Minibinder design against a YkgJ family cysteine cluster protein

The target is a YkgJ family cysteine cluster protein from Calditrichota.

Target sequence: MGEWKSDHSGVPIQENHGICLNFMKEKFYQHGLQFECTGCGNCCSNNEGYVEISEEEAVAIANFLKISEAEFLKEYVTGSKDHRWELSSQPNGDCIFLQDNRCQVYPVRPLQCRTFPFWKENLKSAYRWKLLAGECPGINQGKWHSREEIEAMLKLSD

Starting binder sequence: VESLREIMRSGLRQLRRRPPSPSQAAFFARRIERRLLREADESGISEEEFERIHEEFRRELRRIL

Computed backbone of the complex, before any changes:
């Protein structure tokens, strides 16, 4: 809303000559990015995931698995600090929920996983996004996500 | 900057002296890369400087693997 232009007939407009000279000031993702999960399992594997979940997320996952919260915390959580729980890993470093290259709790996956790849660290630069494309085959293909959607995901994951 | 270069040099030196199996080499290379990313975030270097260092790491890694 702050930079809209009016017609030339009666209302002055301001050009962004000094502040917004190139799209580095406007995020590299200003026109959106493509991403669609292919179910490859890479983000869940090879010691990728330090995954923290909230109590609300733990309850949601426990309900999905049809177990009590107490059972969930005992079986699927390695540690807790300040009301944040760290999900357990398999001995090989894979997320506890990775089976057959699929997340066994995908419909109720934690916020951290639901907002991937739209995290601050991945969006610092086009170069960071390029590196992520080398790890996740869903990057730069499939569904288009607008700048507004990306920024909403950033707020949720921040 | 110098902390990232030290991480890179140390990791590449280890790979050169004791070349592991292809899967082990990929695992170690990925861990070095993650350390570079963490250090870049913590040190506050520019993305341009990080890109230069990371590209150097990738070039040297290709010569080893």
């Amino acid at each position: 809303m702050g930079e809209w232009k009016s017609d030339h007939s009666g209302v002055p407009i301001q050009e962004n000559h000094g502040i917004c000279l190139n799209f580095m000031k406007e995020k590299f993702y200003q026109h959106g990015l493509q991403f669609e999960c292919t179910g490859c399992g890479n983000c869940c594997s090879n010691n990728e995931g330090y995954v923290e979940i909230s109590e609300e997320e733990a309850v949601a996952i426990a309900n999905f698995l049809k177990i009590s919260e107490a059972e969930f915390l005992k079986e699927y959580v390695t540690g807790s600090k300040d009301h944040r729980w760290e999900l357990s890993s398999q001995p090989n470093g894979d997320c506890i929920f990775l089976q057959d290259n699929r997340c066994q709790v995908y419909p109720v996956r934690p916020l951290q996983c639901r907002t991937f790849p739209f995290w601050k660290e991945n969006l610092k630069s086009a170069y960071r996004w390029k590196l992520l494309a080398g790890e996740c085959p869903g990057i730069n293909q499939g569904k288009w996500h607008s700048r507004e959607e990306i920024e909403a995901m950033l707020k949720l994951s921040d | 900057v110098e902390s990232l270069r030290e991480i890179m040099r140390s990791g590449l030196r280890q790979l050169r002296r004791r070349p592991p199996s292809p899967s082990q080499a990929a695992f170690f290379a990925r861990r070095i890369e993650r350390r570079l990313l963490r250090e870049a975030d913590e040190s506050g270097i520019s993305e341009e400087e990080f890109e230069r260092i990371h590209e150097e790491f990738r070039r040297e890694l290709r010569r080893i693997l």

All structures and binding effects described here come from computational prediction, and none has been measured.

In the first step, L37W/E47N is predicted to make the binder less potent than the starting design. Binder L37 originally rests against target R128, while binder E47 lies along target K124, hydrogen-bonds to S125 and forms a salt bridge with R128. Asparagine is shorter and uncharged, so it cannot keep that bridge. The variant has no reliable modelled position on the target, and either mutation could be responsible. The starting design remains the current lead.

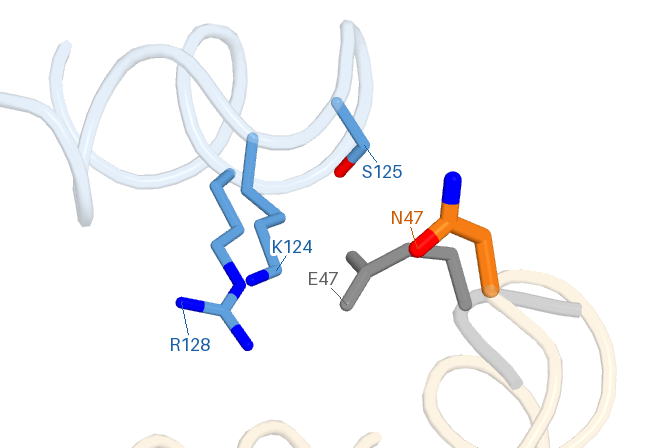
E47N beside target K124, S125 and R128, with the old side chain in gray, the new one in orange and target residues in blue. Only one of the repeated predictions is pictured each time, with dashes for its possible hydrogen bonds; the description keeps to bonds found in a majority of the models.

Were the binder to take on Q24E/R31M/L37W, the expected result would be improved binding. The large indole of W37 covers target N122 and L131 as well as R128, plausibly burying more surface than leucine. Binder position 24 stays off the target, R31M gives up a faint contact with target N47, and binder E33 no longer sits near the like-charged target E135. The credit cannot be divided, but all three mutations are carried forward.

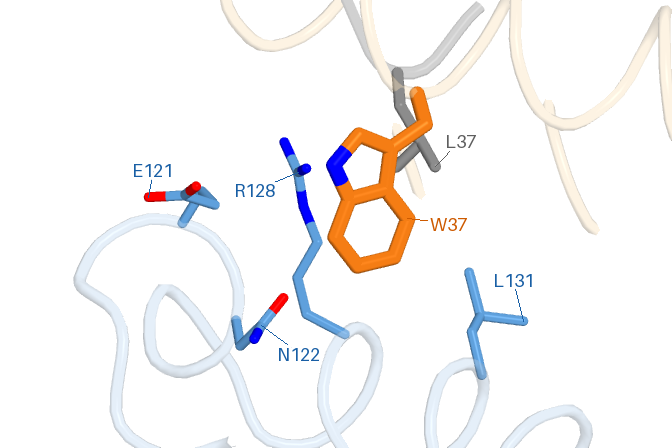
L37W with target E121, N122, R128 and L131.

Introduced into the current lead, E2M/F27K gives a higher predicted affinity. Neither position keeps in contact with the target, before or after. Binder R34 now leans on target E48, but the contacts otherwise leave the gain unexplained. Both mutations are kept.

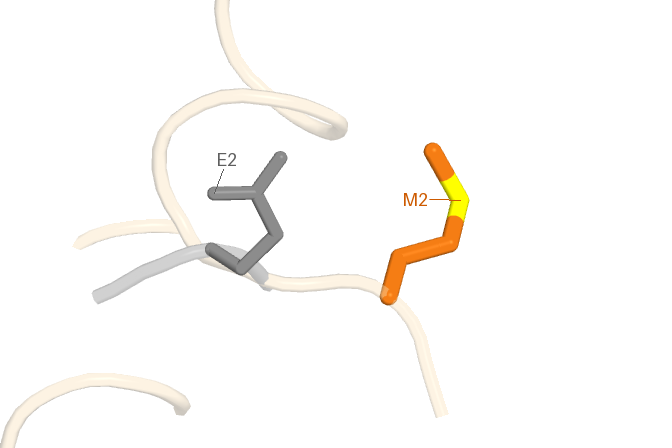
E2M, with the old binder overlaid on the new pose and no target residue close enough to draw.

Computationally, the binder carrying D41A/E51D/E55D binds far less well than the current lead. Binder D41 sits near the like-charged target E121 but forms a salt bridge with K124, which alanine cannot do. Binder E51 and E55 both lie against target Y127, E55 with a hydrogen bond, and the shorter aspartates may fall out of reach. The variant cannot be placed with confidence and is dropped.

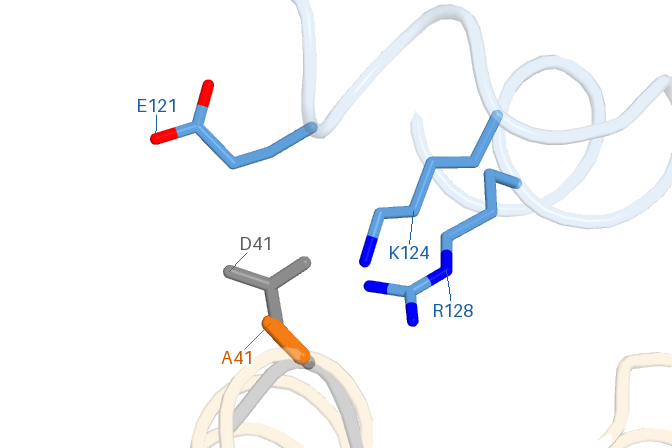
D41A near target E121, K124 and R128, with the variant overlaid on the earlier design's pose.

M31H/W37Y/S43V yields a much looser binder in the model. Y37 retains tryptophan's contacts with target E121, R128 and L131, and hydrogen-bonds to N122 and the E121 backbone. H31 loses a marginal contact with target E48, and binder position 43 stays clear of the target. The broader indole may matter more than added hydrogen bonds, though the other mutations could also contribute. The current lead is unchanged.

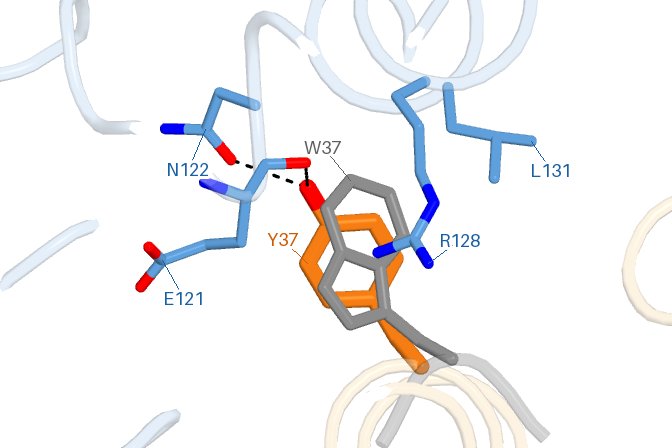
W37Y among target E121, N122, R128 and L131.

For A26R/E47N/E51Q, the prediction is that binding is sharply down. N47 still touches target K124 and S125 and finds the K124 backbone, but the S125 hydrogen bond and R128 salt bridge are gone. Binder D41 picks up a bridge to R128, apparently without compensating. Q51 stays against target Y127, binder E55 loses its hydrogen bond to that tyrosine, and R26 makes no lasting contact. None of these mutations is kept.

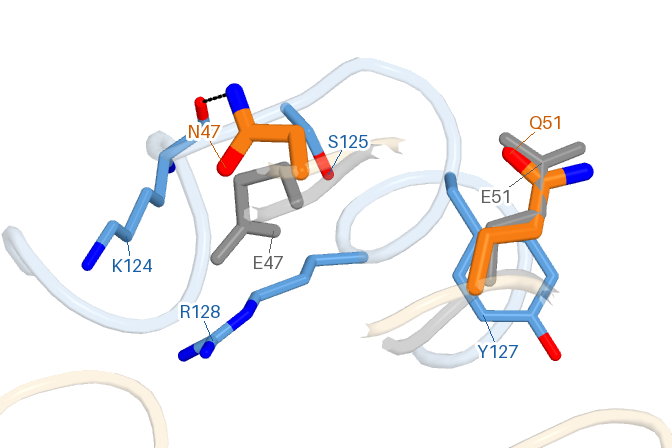
E47N and E51Q with target K124, S125, Y127 and R128.

E33D/R58L may render the binder more potent than the current lead, according to the prediction. D33, like the glutamate before it, is near the like-charged target E135. L58 grazes target Y127 and L131, where arginine grazed only L131, and a nonpolar side chain may suit that patch better. Binder D41 also gains a salt bridge with target R128, while binder F50 loses touch with L131. These small shifts offer only a partial explanation. The variant becomes the current lead.

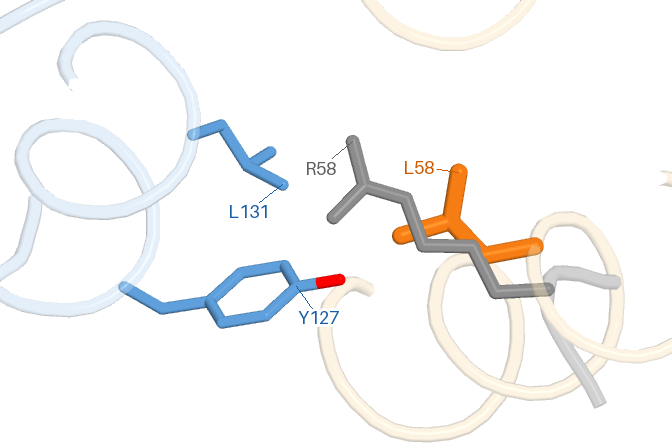
R58L next to target Y127 and L131.

With R30F/R34K, the expected result is a large loss of binding. Both binder arginines brush target N46, and R34 also brushes E48, whereas neither replacement holds a contact. Elsewhere, binder W37 loses target E121, F50 loses R128, and E55 loses its hydrogen bond to Y127. The arginines may help seat the binder more than their light contacts suggest, and both are retained.

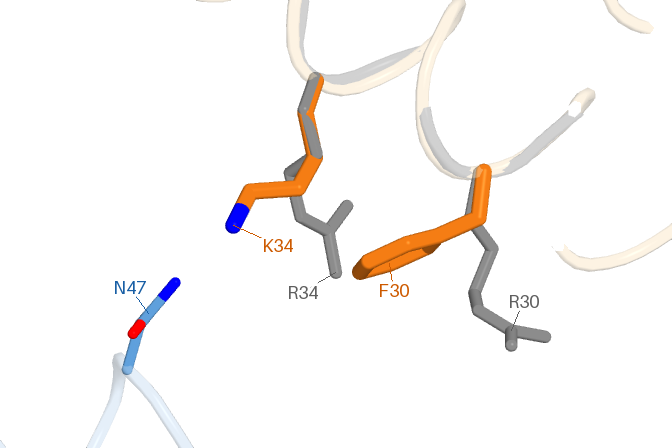
R34K and R30F near target N47, with the old binder overlaid on the new pose.

Introducing E47N/F50E severely compromises the computed affinity. N47 again gives up the bonds to target S125 and R128, and binds the K124 backbone instead. E50 forms salt bridges with target K124 and R128, but the phenyl ring that lay against Y127 and R128 is gone, and binder W37 rearranges its contacts. The new ion pairs seem a poor exchange for what is lost, and the current lead stands.

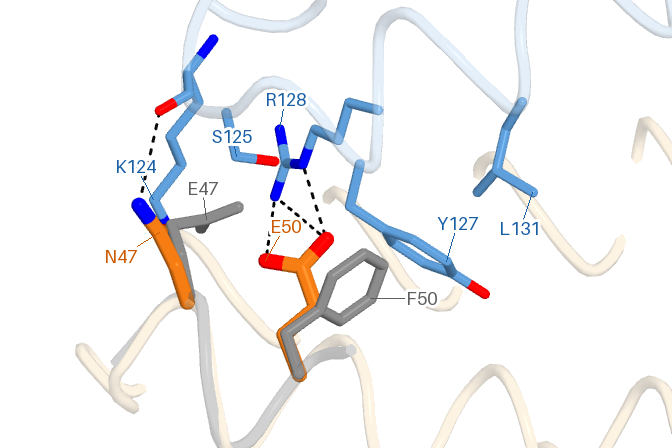
E47N and F50E with target K124, S125, Y127, R128 and L131.

In the model, the binder carrying R34K/F50E compares very unfavorably with the current lead. R34 has only light contacts with target N46 and E48, while F50E puts a charge where an aromatic ring meets target Y127 and R128. No dependable complex emerges, so the new contacts are unknown, and the pair is discarded.

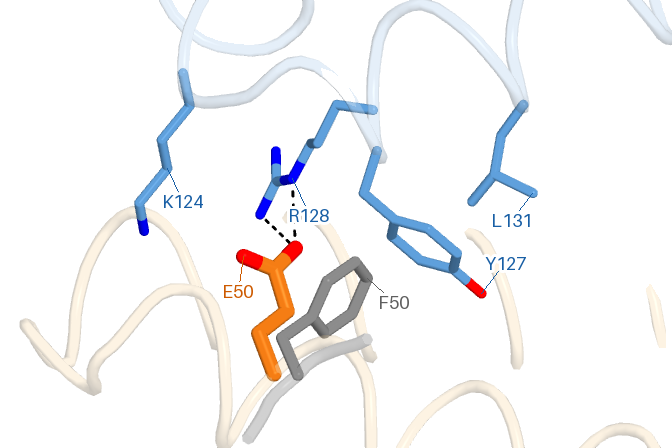
F50E beside target K124, Y127, R128 and L131.

Applied to the current lead, F50E/E51Q is predicted to yield a far looser binder. E50 again pairs with target K124 and R128, and Q51 keeps its contact with Y127. Binder E47 loses its K124 contact and S125 hydrogen bond, perhaps because the new glutamate competes for the same basic patch, and binder W37 trades target E121 for Y127. Neither mutation is carried forward.

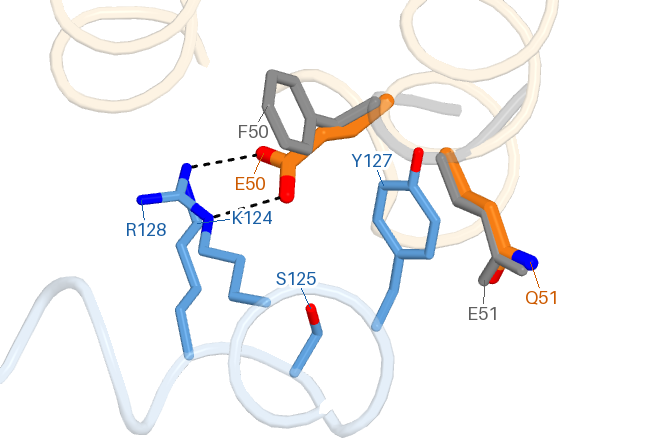
F50E and E51Q with target K124, S125, Y127 and R128, with the old binder overlaid on the new pose.

The computed call for E47R/F50I is that binding is steeply down. Arginine puts a positive charge where glutamate faced target K124 and R128, which probably turns attraction into repulsion. Isoleucine stays nonpolar but lacks the flat ring that met target Y127 and R128. The variant's placement is uncertain, and the current lead stays.

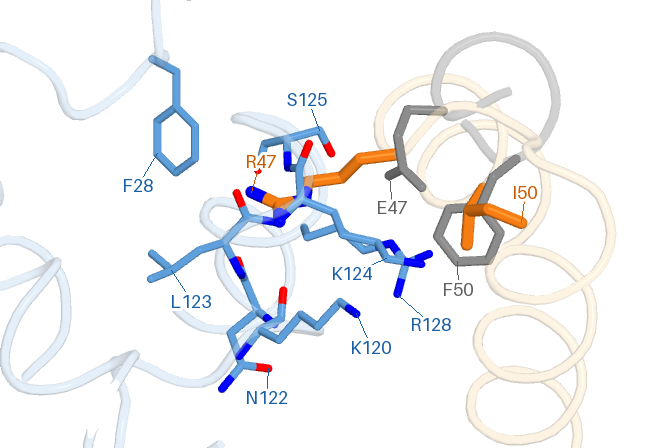
E47R and F50I near target K124, S125, R128 and their neighbors, with the variant overlaid on the earlier design's pose.

A26R/E51Q may leave the binder about as potent as the current lead, by prediction. R26 stays off the target and Q51 lies against target Y127 as glutamate did, although binder E55 loses its hydrogen bond there. Neither that bond nor the charge at position 51 appears essential. The same pair fared far worse alongside E47N on an earlier lead, which points to E47N as the cause of that loss. The current lead is retained.

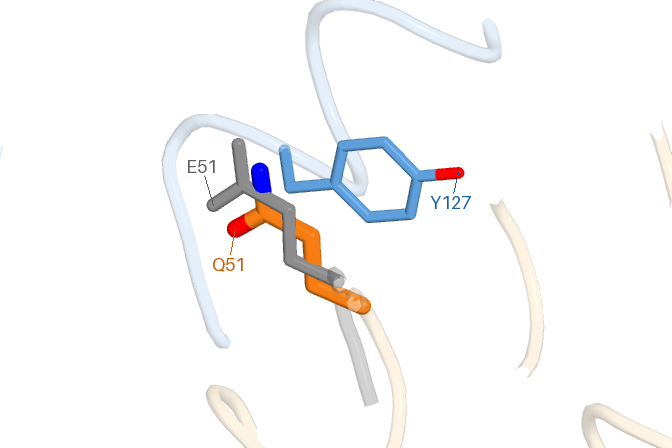
E51Q against target Y127.

Were the binder to take on E47N/H54L, a major loss of binding would be expected. Beyond the loss of E47's charge, leucine cannot make the hydrogen bond to target Y127 that binder H54 forms while nestling against Y127 and L131. The model gives no trustworthy arrangement, and since E47N could account for that, little is learned about H54L. Both are dropped.

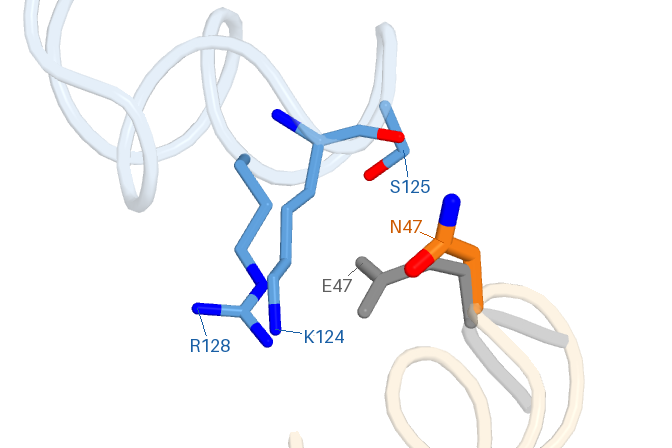
E47N near target K124, S125 and R128, with the variant overlaid on the earlier design's pose.

D41M/F50L gives a greatly reduced predicted affinity. Binder D41 now bridges target K124 and R128, which neutral methionine cannot do, and leucine offers Y127 and R128 less surface than phenylalanine. The variant has no well-defined docking position, so the two effects cannot be separated. The current lead holds.

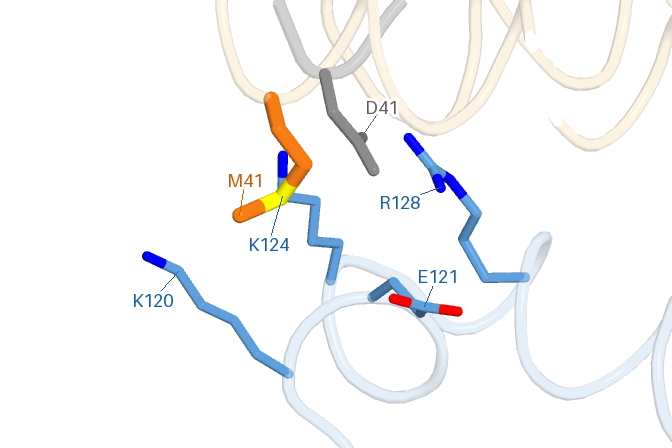
D41M near target K120, E121, K124 and R128, with the variant overlaid on the earlier design's pose.

Computationally, the binder carrying D41Y/E55I binds much more weakly than the current lead. Tyrosine replaces the carboxylate facing target K124 and R128 with a bulky neutral ring, and isoleucine cannot hydrogen-bond to target Y127. The complex is not reliably modelled. Since the E55 bond was lost earlier at little cost, D41Y is the stronger suspect, but neither mutation is kept.

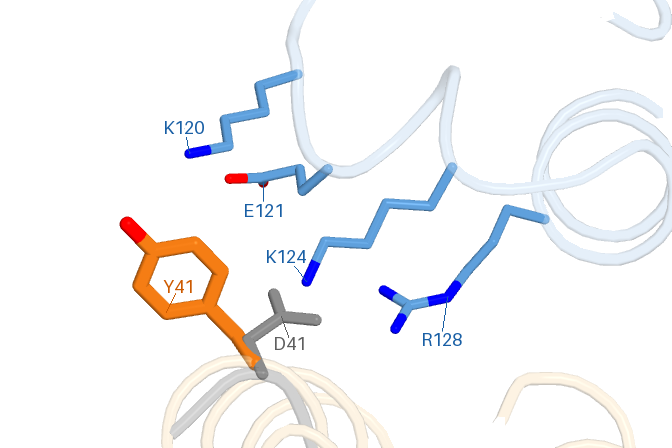
D41Y near target K120, E121, K124 and R128, with the variant overlaid on the earlier design's pose.

W37M/H54Y yields a considerably looser binder in the prediction. M37 only skims target R128 and L131, where tryptophan covered both and E121 as well. Y54 still rests on target Y127 and L131 but lacks histidine's hydrogen bond to Y127. Either loss could matter, and the variant is set aside.

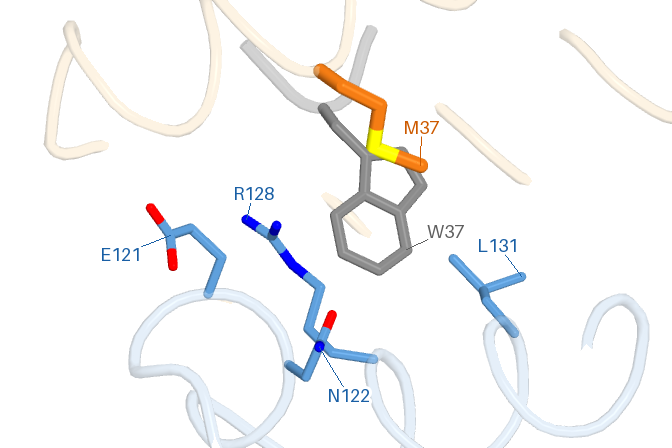
W37M with target E121, N122, R128 and L131.

The best design overall is the one from the E33D/R58L step, carrying E2M/Q24E/F27K/R31M/E33D/L37W/R58L. Its interface is modelled with confidence, and it is predicted to bind far better than the starting design.

Final binder sequence: VMSLREIMRSGLRQLRRRPPSPSEAAKFARMIDRRLWREADESGISEEEFERIHEEFLRELRRIL

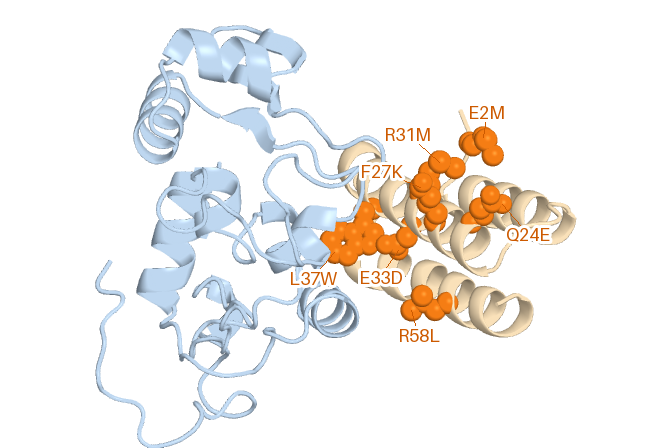
The whole final complex, with the target in pale blue, the binder in pale orange and side chains that differ from the start as orange spheres.

The predictions favor a binder whose second and third helices meet the largely helical stretch of the target from E121 to L131. Binder E47 and D41 supply acidic side chains for target K124 and R128, with the clearest evidence for E47, which also hydrogen-bonds to S125. Large aromatic side chains are favored beside them: W37 over target E121, R128 and L131, and F50 against Y127 and R128. Binder H54, E51 and E55 surround target Y127, with H54 and E55 hydrogen-bonding to it, and position 51 tolerates glutamine.

The predictions argue against removing or reversing the charge at binder positions 41 and 47, putting an acid or an aliphatic side chain at 50, shrinking W37, or replacing R30 and R34 together. Extra hydrogen bonds or salt bridges do not rescue the variants that give up W37 or F50. Because every step combines mutations, these preferences rest on recurring patterns more than on isolated tests.